# Mutating a minibinder against Entamoeba histolytica TATA-box-binding protein 1

The target is TATA-box-binding protein 1 from Entamoeba histolytica.

Target sequence: MSTPGDFSLSPFILGGAVDPRSMSQLGNICHADYMSTSTESQERSLNNPNDTHPEIVNVVSTFQLGVKLELRKIVQKARNAEYNPKRFAGAIMRISSPKSTALIFQTGKIVCTGTRSIEESKIASKKYAKIIKKIGYPIHYSNFNVQNIVGSCDVKFQIALRTLVDSYLAFCQYEPEVFPGLVYRMASPKVTLLVFSTGKVVLTGAKDEESLNLAYKNIYPILLANRKEDISNQ

Starting binder sequence: SLEEKKRQLREVWKEIFEELIEELLERLGEDARTPKKRRQNKREFRKIFKGFIRRLVGKLREDLAQM

In silico complex, binder last:
């Protein structure tokens, strides 16, 4: 045990773990989710199946087990668990399905990250709870809360970021020498959007899927109104 | 101390979010292709996630204090 105690944080970097699947898989997910909305999808997608809701990239959630935990006992009895109190007072545990990482606190509070949907986060959280129960703790699972949702999508057209900023000065920050994207701080719902001239959009700060989708619904006409024409068009 | 435990938790979260940032850079494609664009995007992602990390650490204050 003397040498394997490498405290490198590299094994702990798993977050929403990269799925090597292509952007086409992103398009499929969006298309399948919204086929029932025929009128709006027909208008926007005559030849483009990708005009859909954002894909969730990462969900951070918290929950409580209602019992104090001995973190050394947990790491001794559980696979894929690490506890190094000199570097972090909590334990770190991973599961592969749904792929996720849990931060486990002595109070019985757990933070779950790396899942790609709220449903996956609920499934993962219950799996972590079951692992702790099997170790011997009389758990009481409660207070599952989504703390952040990060989403991504591609509107598939170019955007004139300067004209967008000029129309929405109160919401936008655009400093291309510092950051090539436009930061749009939407107030209702409270979501931060990063908009790129290529049509790529990253959304963060939503706490439910409704807010994520509404932020996209609200930004889309703004993006469309600032659509850049092709370079062949004078 | 509580401040030390908060700092440790922030460092753990920074490491966790680096993998998310790499995935976001892959999704950006051309917008993150050059080293300059990658560096600029990483800096902005870290800035935004730092705000979230601070709020999450605040919500975990009692849990950290009991350690």
């Amino acid at each position: 045990m003397s040498t394997p105690g490498d405290f490198s944080l590299s094994p702990f970097i798993l977050g929403g773990a990269v799925d090597p699947r292509s952007m086409s898989q992103l398009g499929n997910i969006c298309h399948a989710d919204y086929m029932s909305t025929s009128t709006e999808s027909q208008e926007r997608s005559l030849n483009n199946p990708n005009d859909t809701h954002p894909e969730i990239v990462n969900v951070v959630s918290t929950f409580q087990l209602g019992v104090k935990l001995e973190l050394r006992k947990i790491v001794q009895k559980a696979r894929n668990a690490e506890y190094n109190p000199k570097r972090f007072a909590g334990a770190i545990m991973r599961i592969s399905s749904p792929k996720s990482t849990a931060l486990i606190f002595q109070t019985g509070k757990i933070v779950c990250t790396g899942t790609r949907s709220i449903e996956e986060s609920k499934i993962a959280s219950k799996k972590y709870a079951k692992i702790i129960k099997k170790i011997g703790y009389p758990i009481h699972y409660s207070n599952f809360n989504v703390q952040n949702i990060v989403g991504s999508c591609d509107v598939k057209f170019q955007i004139a970021l300067r004209t967008l900023v000029d129309s929405y000065l109160a919401f936008c920050q655009y400093e291309p020498e510092v950051f090539p994207g436009l930061v749009y701080r939407m107030a209702s719902p409270k979501v931060t959007l990063l908009v790129f001239s290529t049509g790529k959009v990253v959304l963060t700060g939503a706490k439910d899927e409704e807010s994520l989708n509404l932020a996209y619904k609200n930004i889309y006409p703004i993006l469309l109104a600032n659509r850049k024409e092709d370079i062949s068009n004078q | 101390s509580l401040e030390e435990k908060k700092r440790q938790l922030r460092e753990v979260w920074k490491e966790i979010f680096e993998e998310l940032i790499e995935e976001l850079l892959e999704r950006l494609g051309e917008d993150a292709r050059t080293p300059k664009k990658r560096r600029q995007n990483k800096r902005e992602f870290r800035k935004i996630f730092k705000g979230f990390i601070r709020r999450l650490v605040g919500k975990l204050r009692e849990d950290l204090a009991q350690m």

All structures and effects on binding described here are computed predictions, not measurements.

## F17H, N41V and G51A

With F17H in helix 1 and N41V and G51A in helix 2, predicted affinity rises over the starting design. Binder Asn41 only grazes the target, whereas valine settles against target Phe179 and Pro180, a nonpolar patch that should suit it. Binder His17 gives up the phenylalanine's contact with target Val60, and position 51 makes no lasting contact either way. Val41 is a plausible contributor, though its effect is not isolated. This mutant becomes the template, the design on which further mutations are made.

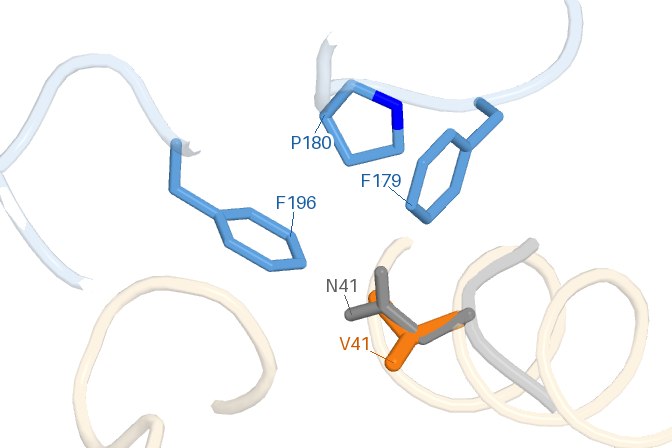
N41V beside target Phe179, Pro180 and Phe196, with the old side chain gray, the new one orange and target residues blue. These views use one predicted model apiece and draw its polar contacts as dashes; the text counts only contacts that most of the models share.

## L24I

L24I, in helix 1, leaves predicted binding about the same. Leucine reaches target Val57, Val150 and Val202, while isoleucine keeps only Val202. Binder Phe45 picks up target Val150, which may help compensate. The template keeps Leu24.

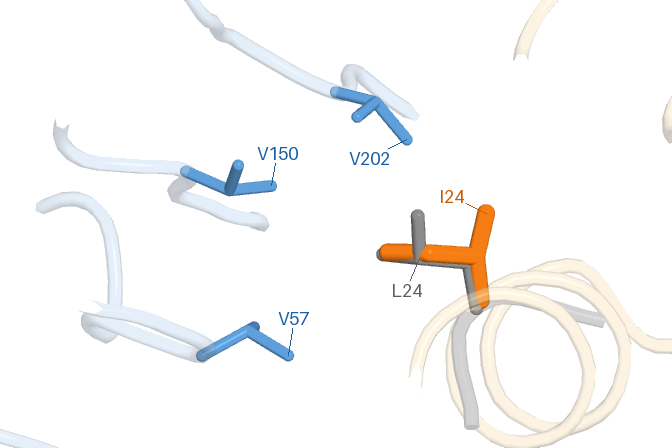
L24I with target Val57, Val150 and Val202.

## L9I and W13Y

The helix 1 pair L9I and W13Y ranks far worse than the template and is dropped. Binder Ile9 still meets target Phe88 and Phe105. Binder Tyr13 retains target Leu103 and Val111 but loses Val60. A smaller, more polar ring may cover this hydrophobic strand surface less well, although the branching of Ile9 could also be responsible.

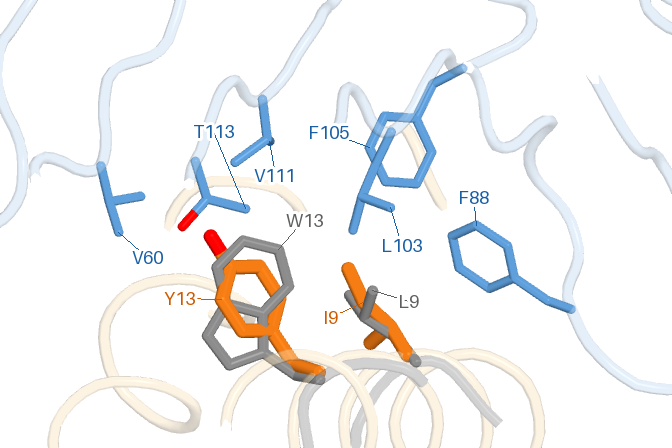
W13Y and L9I with target Val60, Phe88, Leu103, Phe105, Val111 and Thr113.

## E44M

E44M, in helix 2, is predicted to improve binding. Glutamate touches only target Phe179, whereas methionine also reaches Val183 and Leu194. The likely reason is that a flexible nonpolar chain fits this greasy patch without the cost of stripping water from a carboxylate. Met44 joins the template.

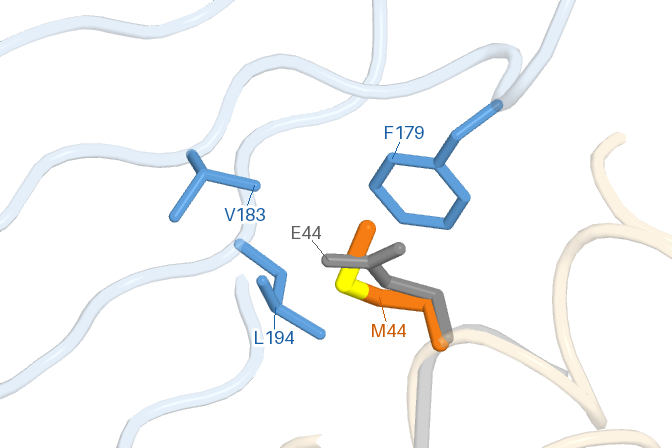
E44M with target Phe179, Val183 and Leu194.

## L9V, R27Y and D63L

Predicted affinity falls sharply with L9V and R27Y in helix 1 and D63L in helix 2. In the template, Leu9 rests on target Phe88, while Arg27 and Asp63 form salt bridges to target Glu55 and Lys109, respectively. Removing those charges may matter, but the mutant cannot be placed reliably, so its contacts offer no explanation. The template stands.

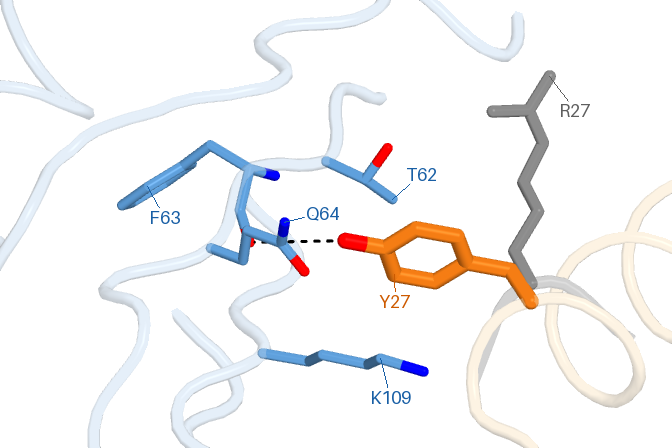
R27Y, with the old binder overlaid on the new pose, near target Thr62, Phe63, Gln64 and Lys109.

## W13L, H17F and M44E

Combining W13L with the reversions H17F and M44E ranks worse, and none is kept. Binder Leu13 holds target Leu103 but loses Val60 and Val111. In the current template His17 hydrogen-bonds to target Thr113, and phenylalanine trades that bond for contact with Val60. Binder Glu44 loses target Leu194. Undoing the favorable methionine probably accounts for some of the decline.

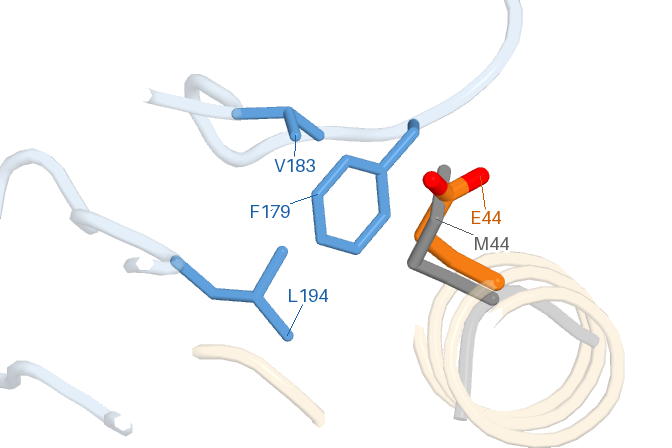
M44E with target Phe179, Val183 and Leu194.

## F52H, D63L and Q66T

F52H, D63L and Q66T, all in helix 2, are predicted to impair binding severely. Binder His52 stays on target Val60 and Asn148 and bonds to the Gln147 backbone. Binder Leu63 keeps the aspartate's neighbors but cannot form its hydrogen bond to target Thr107 or its salt bridge to Lys109. Binder Thr66 also loses contact with target Thr107. Poorer polar pairing here is a reasonable suspect, and the mutant is discarded.

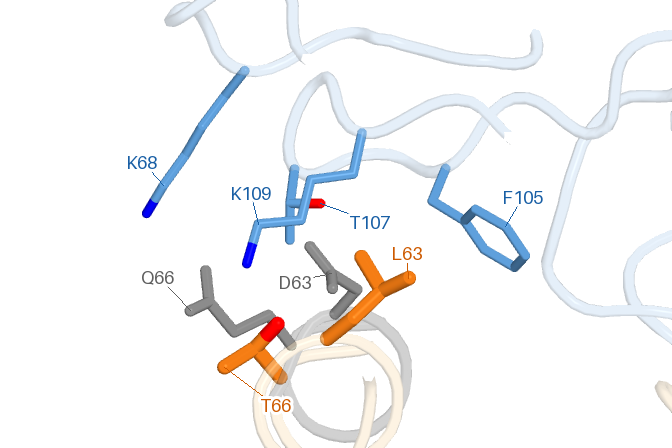
D63L and Q66T with target Lys68, Phe105, Thr107 and Lys109.

## D31T, F52Q and K59H

The mutant carrying D31T in the connecting loop and F52Q and K59H in helix 2 ranks about level with the template, which is retained. Binder Thr31 preserves the hydrogen bond to target Thr198. Binder Gln52 keeps target Asn148 but loses Val60 and Gln147. At binder position 59, a bond to target Gln147 gives way to a backbone bond to Lys109. The aromatic ring at 52 seems dispensable, at least in this combination.

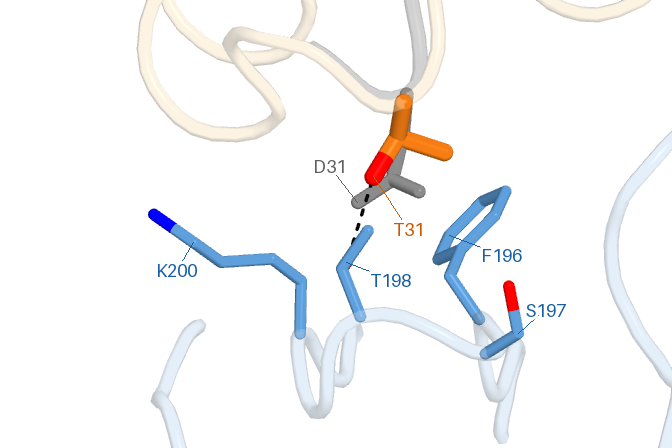
D31T with target Phe196, Ser197, Thr198 and Lys200.

## D31S and F45Y

Predicted affinity holds steady with D31S in the loop and F45Y in helix 2. Like aspartate, binder Ser31 touches target Phe196 and bonds to Thr198, suggesting that a small polar group suffices. Binder Tyr45 lies on target Leu194 and Val202 just as phenylalanine does. Neither mutation is adopted.

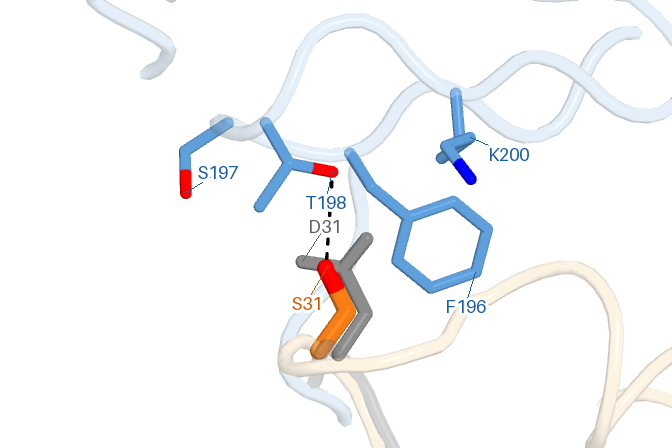
D31S with target Phe196, Ser197, Thr198 and Lys200.

## Q8W and H17M

Together, Q8W and H17M in helix 1 are predicted to diminish binding greatly. Binder Trp8 still lies against target Arg87 and Phe88 but lacks the glutamine's hydrogen bond to the Lys86 backbone. Binder Met17 merely brushes target Thr113, to which histidine bonds. Either lost bond could explain the drop, and the template is unchanged.

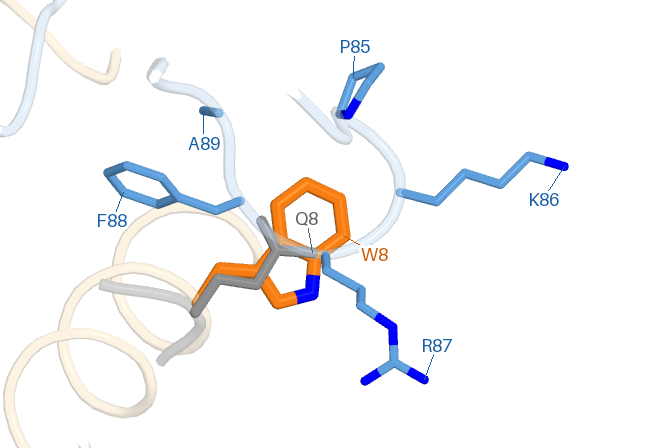
Q8W with the target loop from Pro85 to Ala89.

## H17F and M44E

Reverting just H17F and M44E ranks far worse, so the template stays. Again binder Phe17 cannot bond to target Thr113, and binder Glu44 puts a charge on the nonpolar patch while losing target Leu194. The same pair does less predicted harm alongside W13L. The contacts do not explain that difference, but it cautions against treating binder Trp13 as essential.

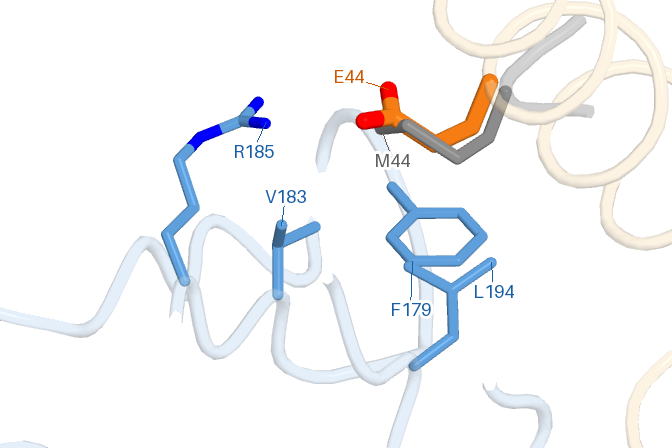
M44E with target Phe179, Val183, Arg185 and Leu194.

## L28E, K59T and D63V

With L28E in helix 1 and K59T and D63V in helix 2, predicted affinity falls steeply. Binder Glu28 places a charge against target Phe196, and binder Val63 loses the polar links to target Thr107 and Lys109. The pose shifts, and binder Thr59 leaves target Gln147 for Phe7, Ser8 and Leu9 near the target's N terminus. No single mutation can be blamed, and all are dropped.

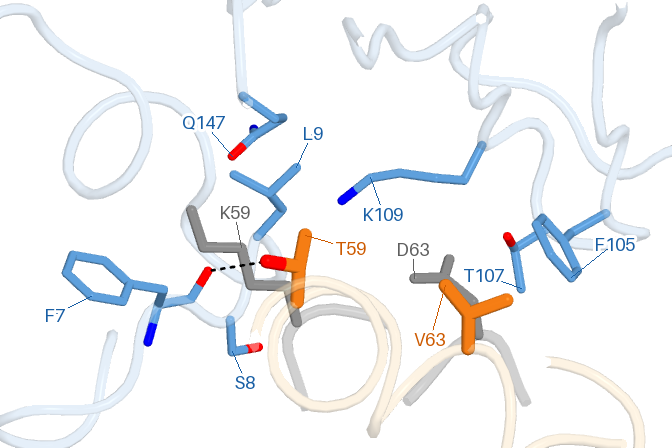
K59T and D63V with target Phe7, Ser8, Leu9, Phe105, Thr107, Lys109 and Gln147.

## V12I and K50E

V12I in helix 1 and K50E in helix 2 are predicted to boost binding slightly. Binder Ile12 keeps the valine's contact with target Phe88 and extends to Ile92, while binder Trp13 gains target Thr113. Position 50 has no persistent contact before or after. Fuller hydrophobic packing may explain the gain, though a charge effect remains possible. Both mutations enter the template.

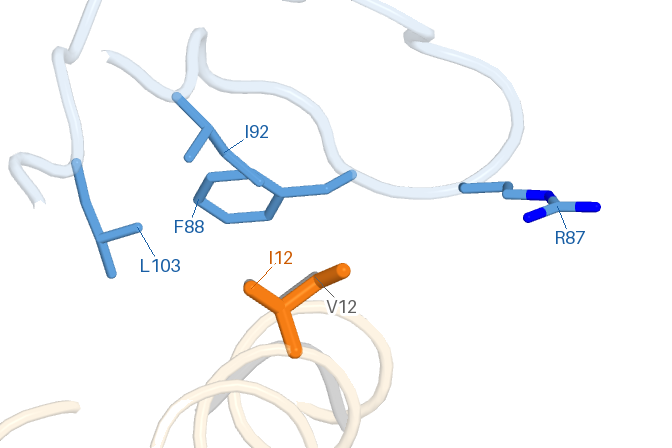
V12I with target Arg87, Phe88, Ile92 and Leu103.

## Q8I

On its own, Q8I in helix 1 ranks far worse. Isoleucine still touches target Arg87 and Phe88, but its side chain cannot hydrogen-bond to the Lys86 backbone. Tryptophan at this position loses the same bond, so the glutamine amide probably anchors the helix to this target loop. The template keeps Gln8.

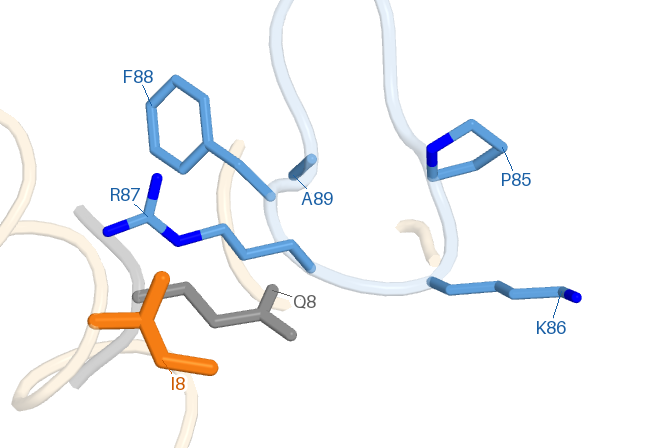
Q8I with the target loop from Pro85 to Ala89.

## E19Y

E19Y, in helix 1, makes little difference to predicted affinity and is not retained. The glutamate's salt bridge to target Lys99 disappears, and tyrosine only skims target Asn58, Gly114 and Arg116. That bridge may be worth little, or a new one between binder Lys36 and target Glu177 may offset it.

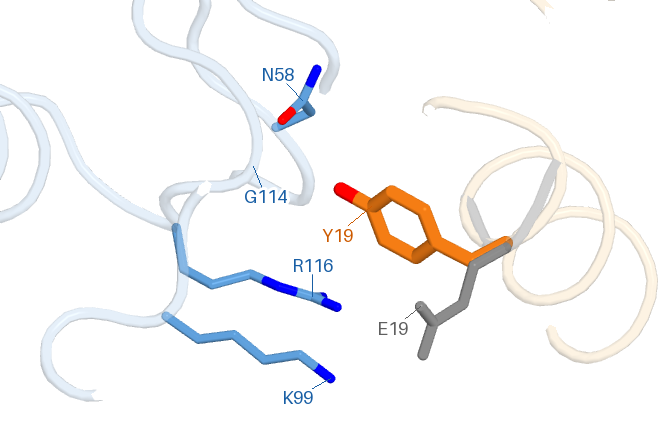
E19Y with target Asn58, Lys99, Gly114 and Arg116.

## Q8D, M44V and M67I

Q8D, M44V and the C-terminal M67I are together predicted to impair binding, and the template stands. Binder Asp8 loses the bond to target Lys86 and contact with Phe88. Binder Val44 keeps target Phe179 but misses Val183, and binder Ile67 keeps target Ala89 but misses Phe105 and Gln106. Each new side chain is shorter, so lost reach may be the common problem.

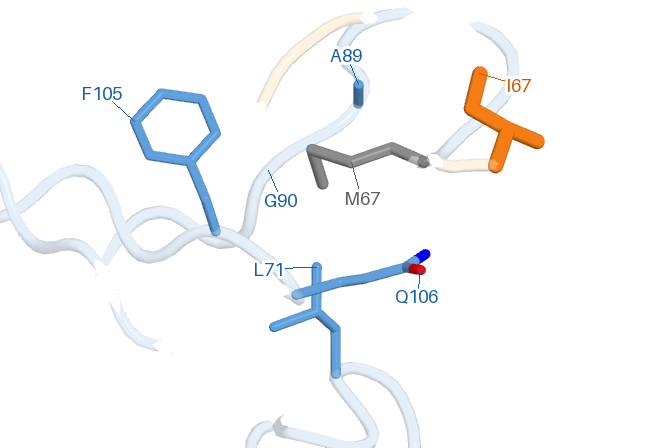
M67I with target Leu71, Ala89, Gly90, Phe105 and Gln106.

## The final design and what the target favors

The best design carries V12I, F17H, N41V, E44M, K50E and G51A. It ranks far better than the start, and its interface is predicted with confidence.

Final binder sequence: SLEEKKRQLREIWKEIHEELIEELLERLGEDARTPKKRRQVKRMFRKIFEAFIRRLVGKLREDLAQM

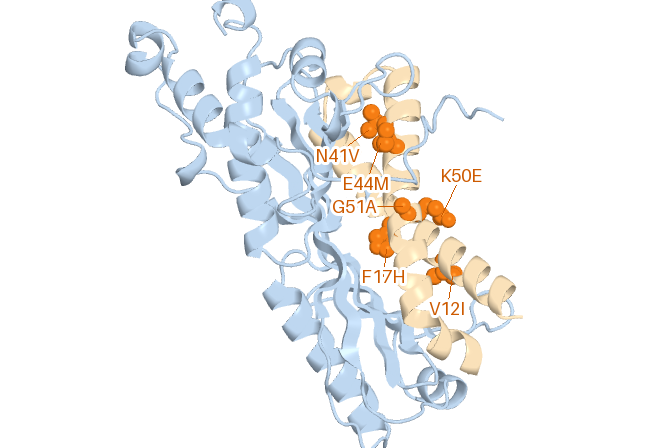
The whole final complex, with the target pale blue, the binder pale orange and side chains that differ from the start as orange spheres.

The predictions favor hydrophobic coverage of the target's strands, secured by well-placed polar groups. The clearest preferences, each isolated by a single mutation, are binder Gln8, bonding to the target Lys86 backbone, and a long nonpolar residue such as Met44 against target Phe179 and Val183.

Combined mutations lend weaker support to binder Ile12 on target Phe88 and Ile92, binder Val41 on target Phe179 and Pro180, and binder His17 bonding to target Thr113. They also favor keeping binder Leu9 on target Phe88 and the binder Asp63 carboxylate by target Thr107 and Lys109, since every mutant altering either ranks far worse. Binder Trp13 covers a broad hydrophobic surface, but the evidence for needing it is mixed.

The substitutions tried at binder positions 19, 24, 31 and 45 appear tolerated. The predictions argue against a charge at 44, and against trading the hydrogen bonds at 8, and probably at 17 and 63, for hydrophobic bulk.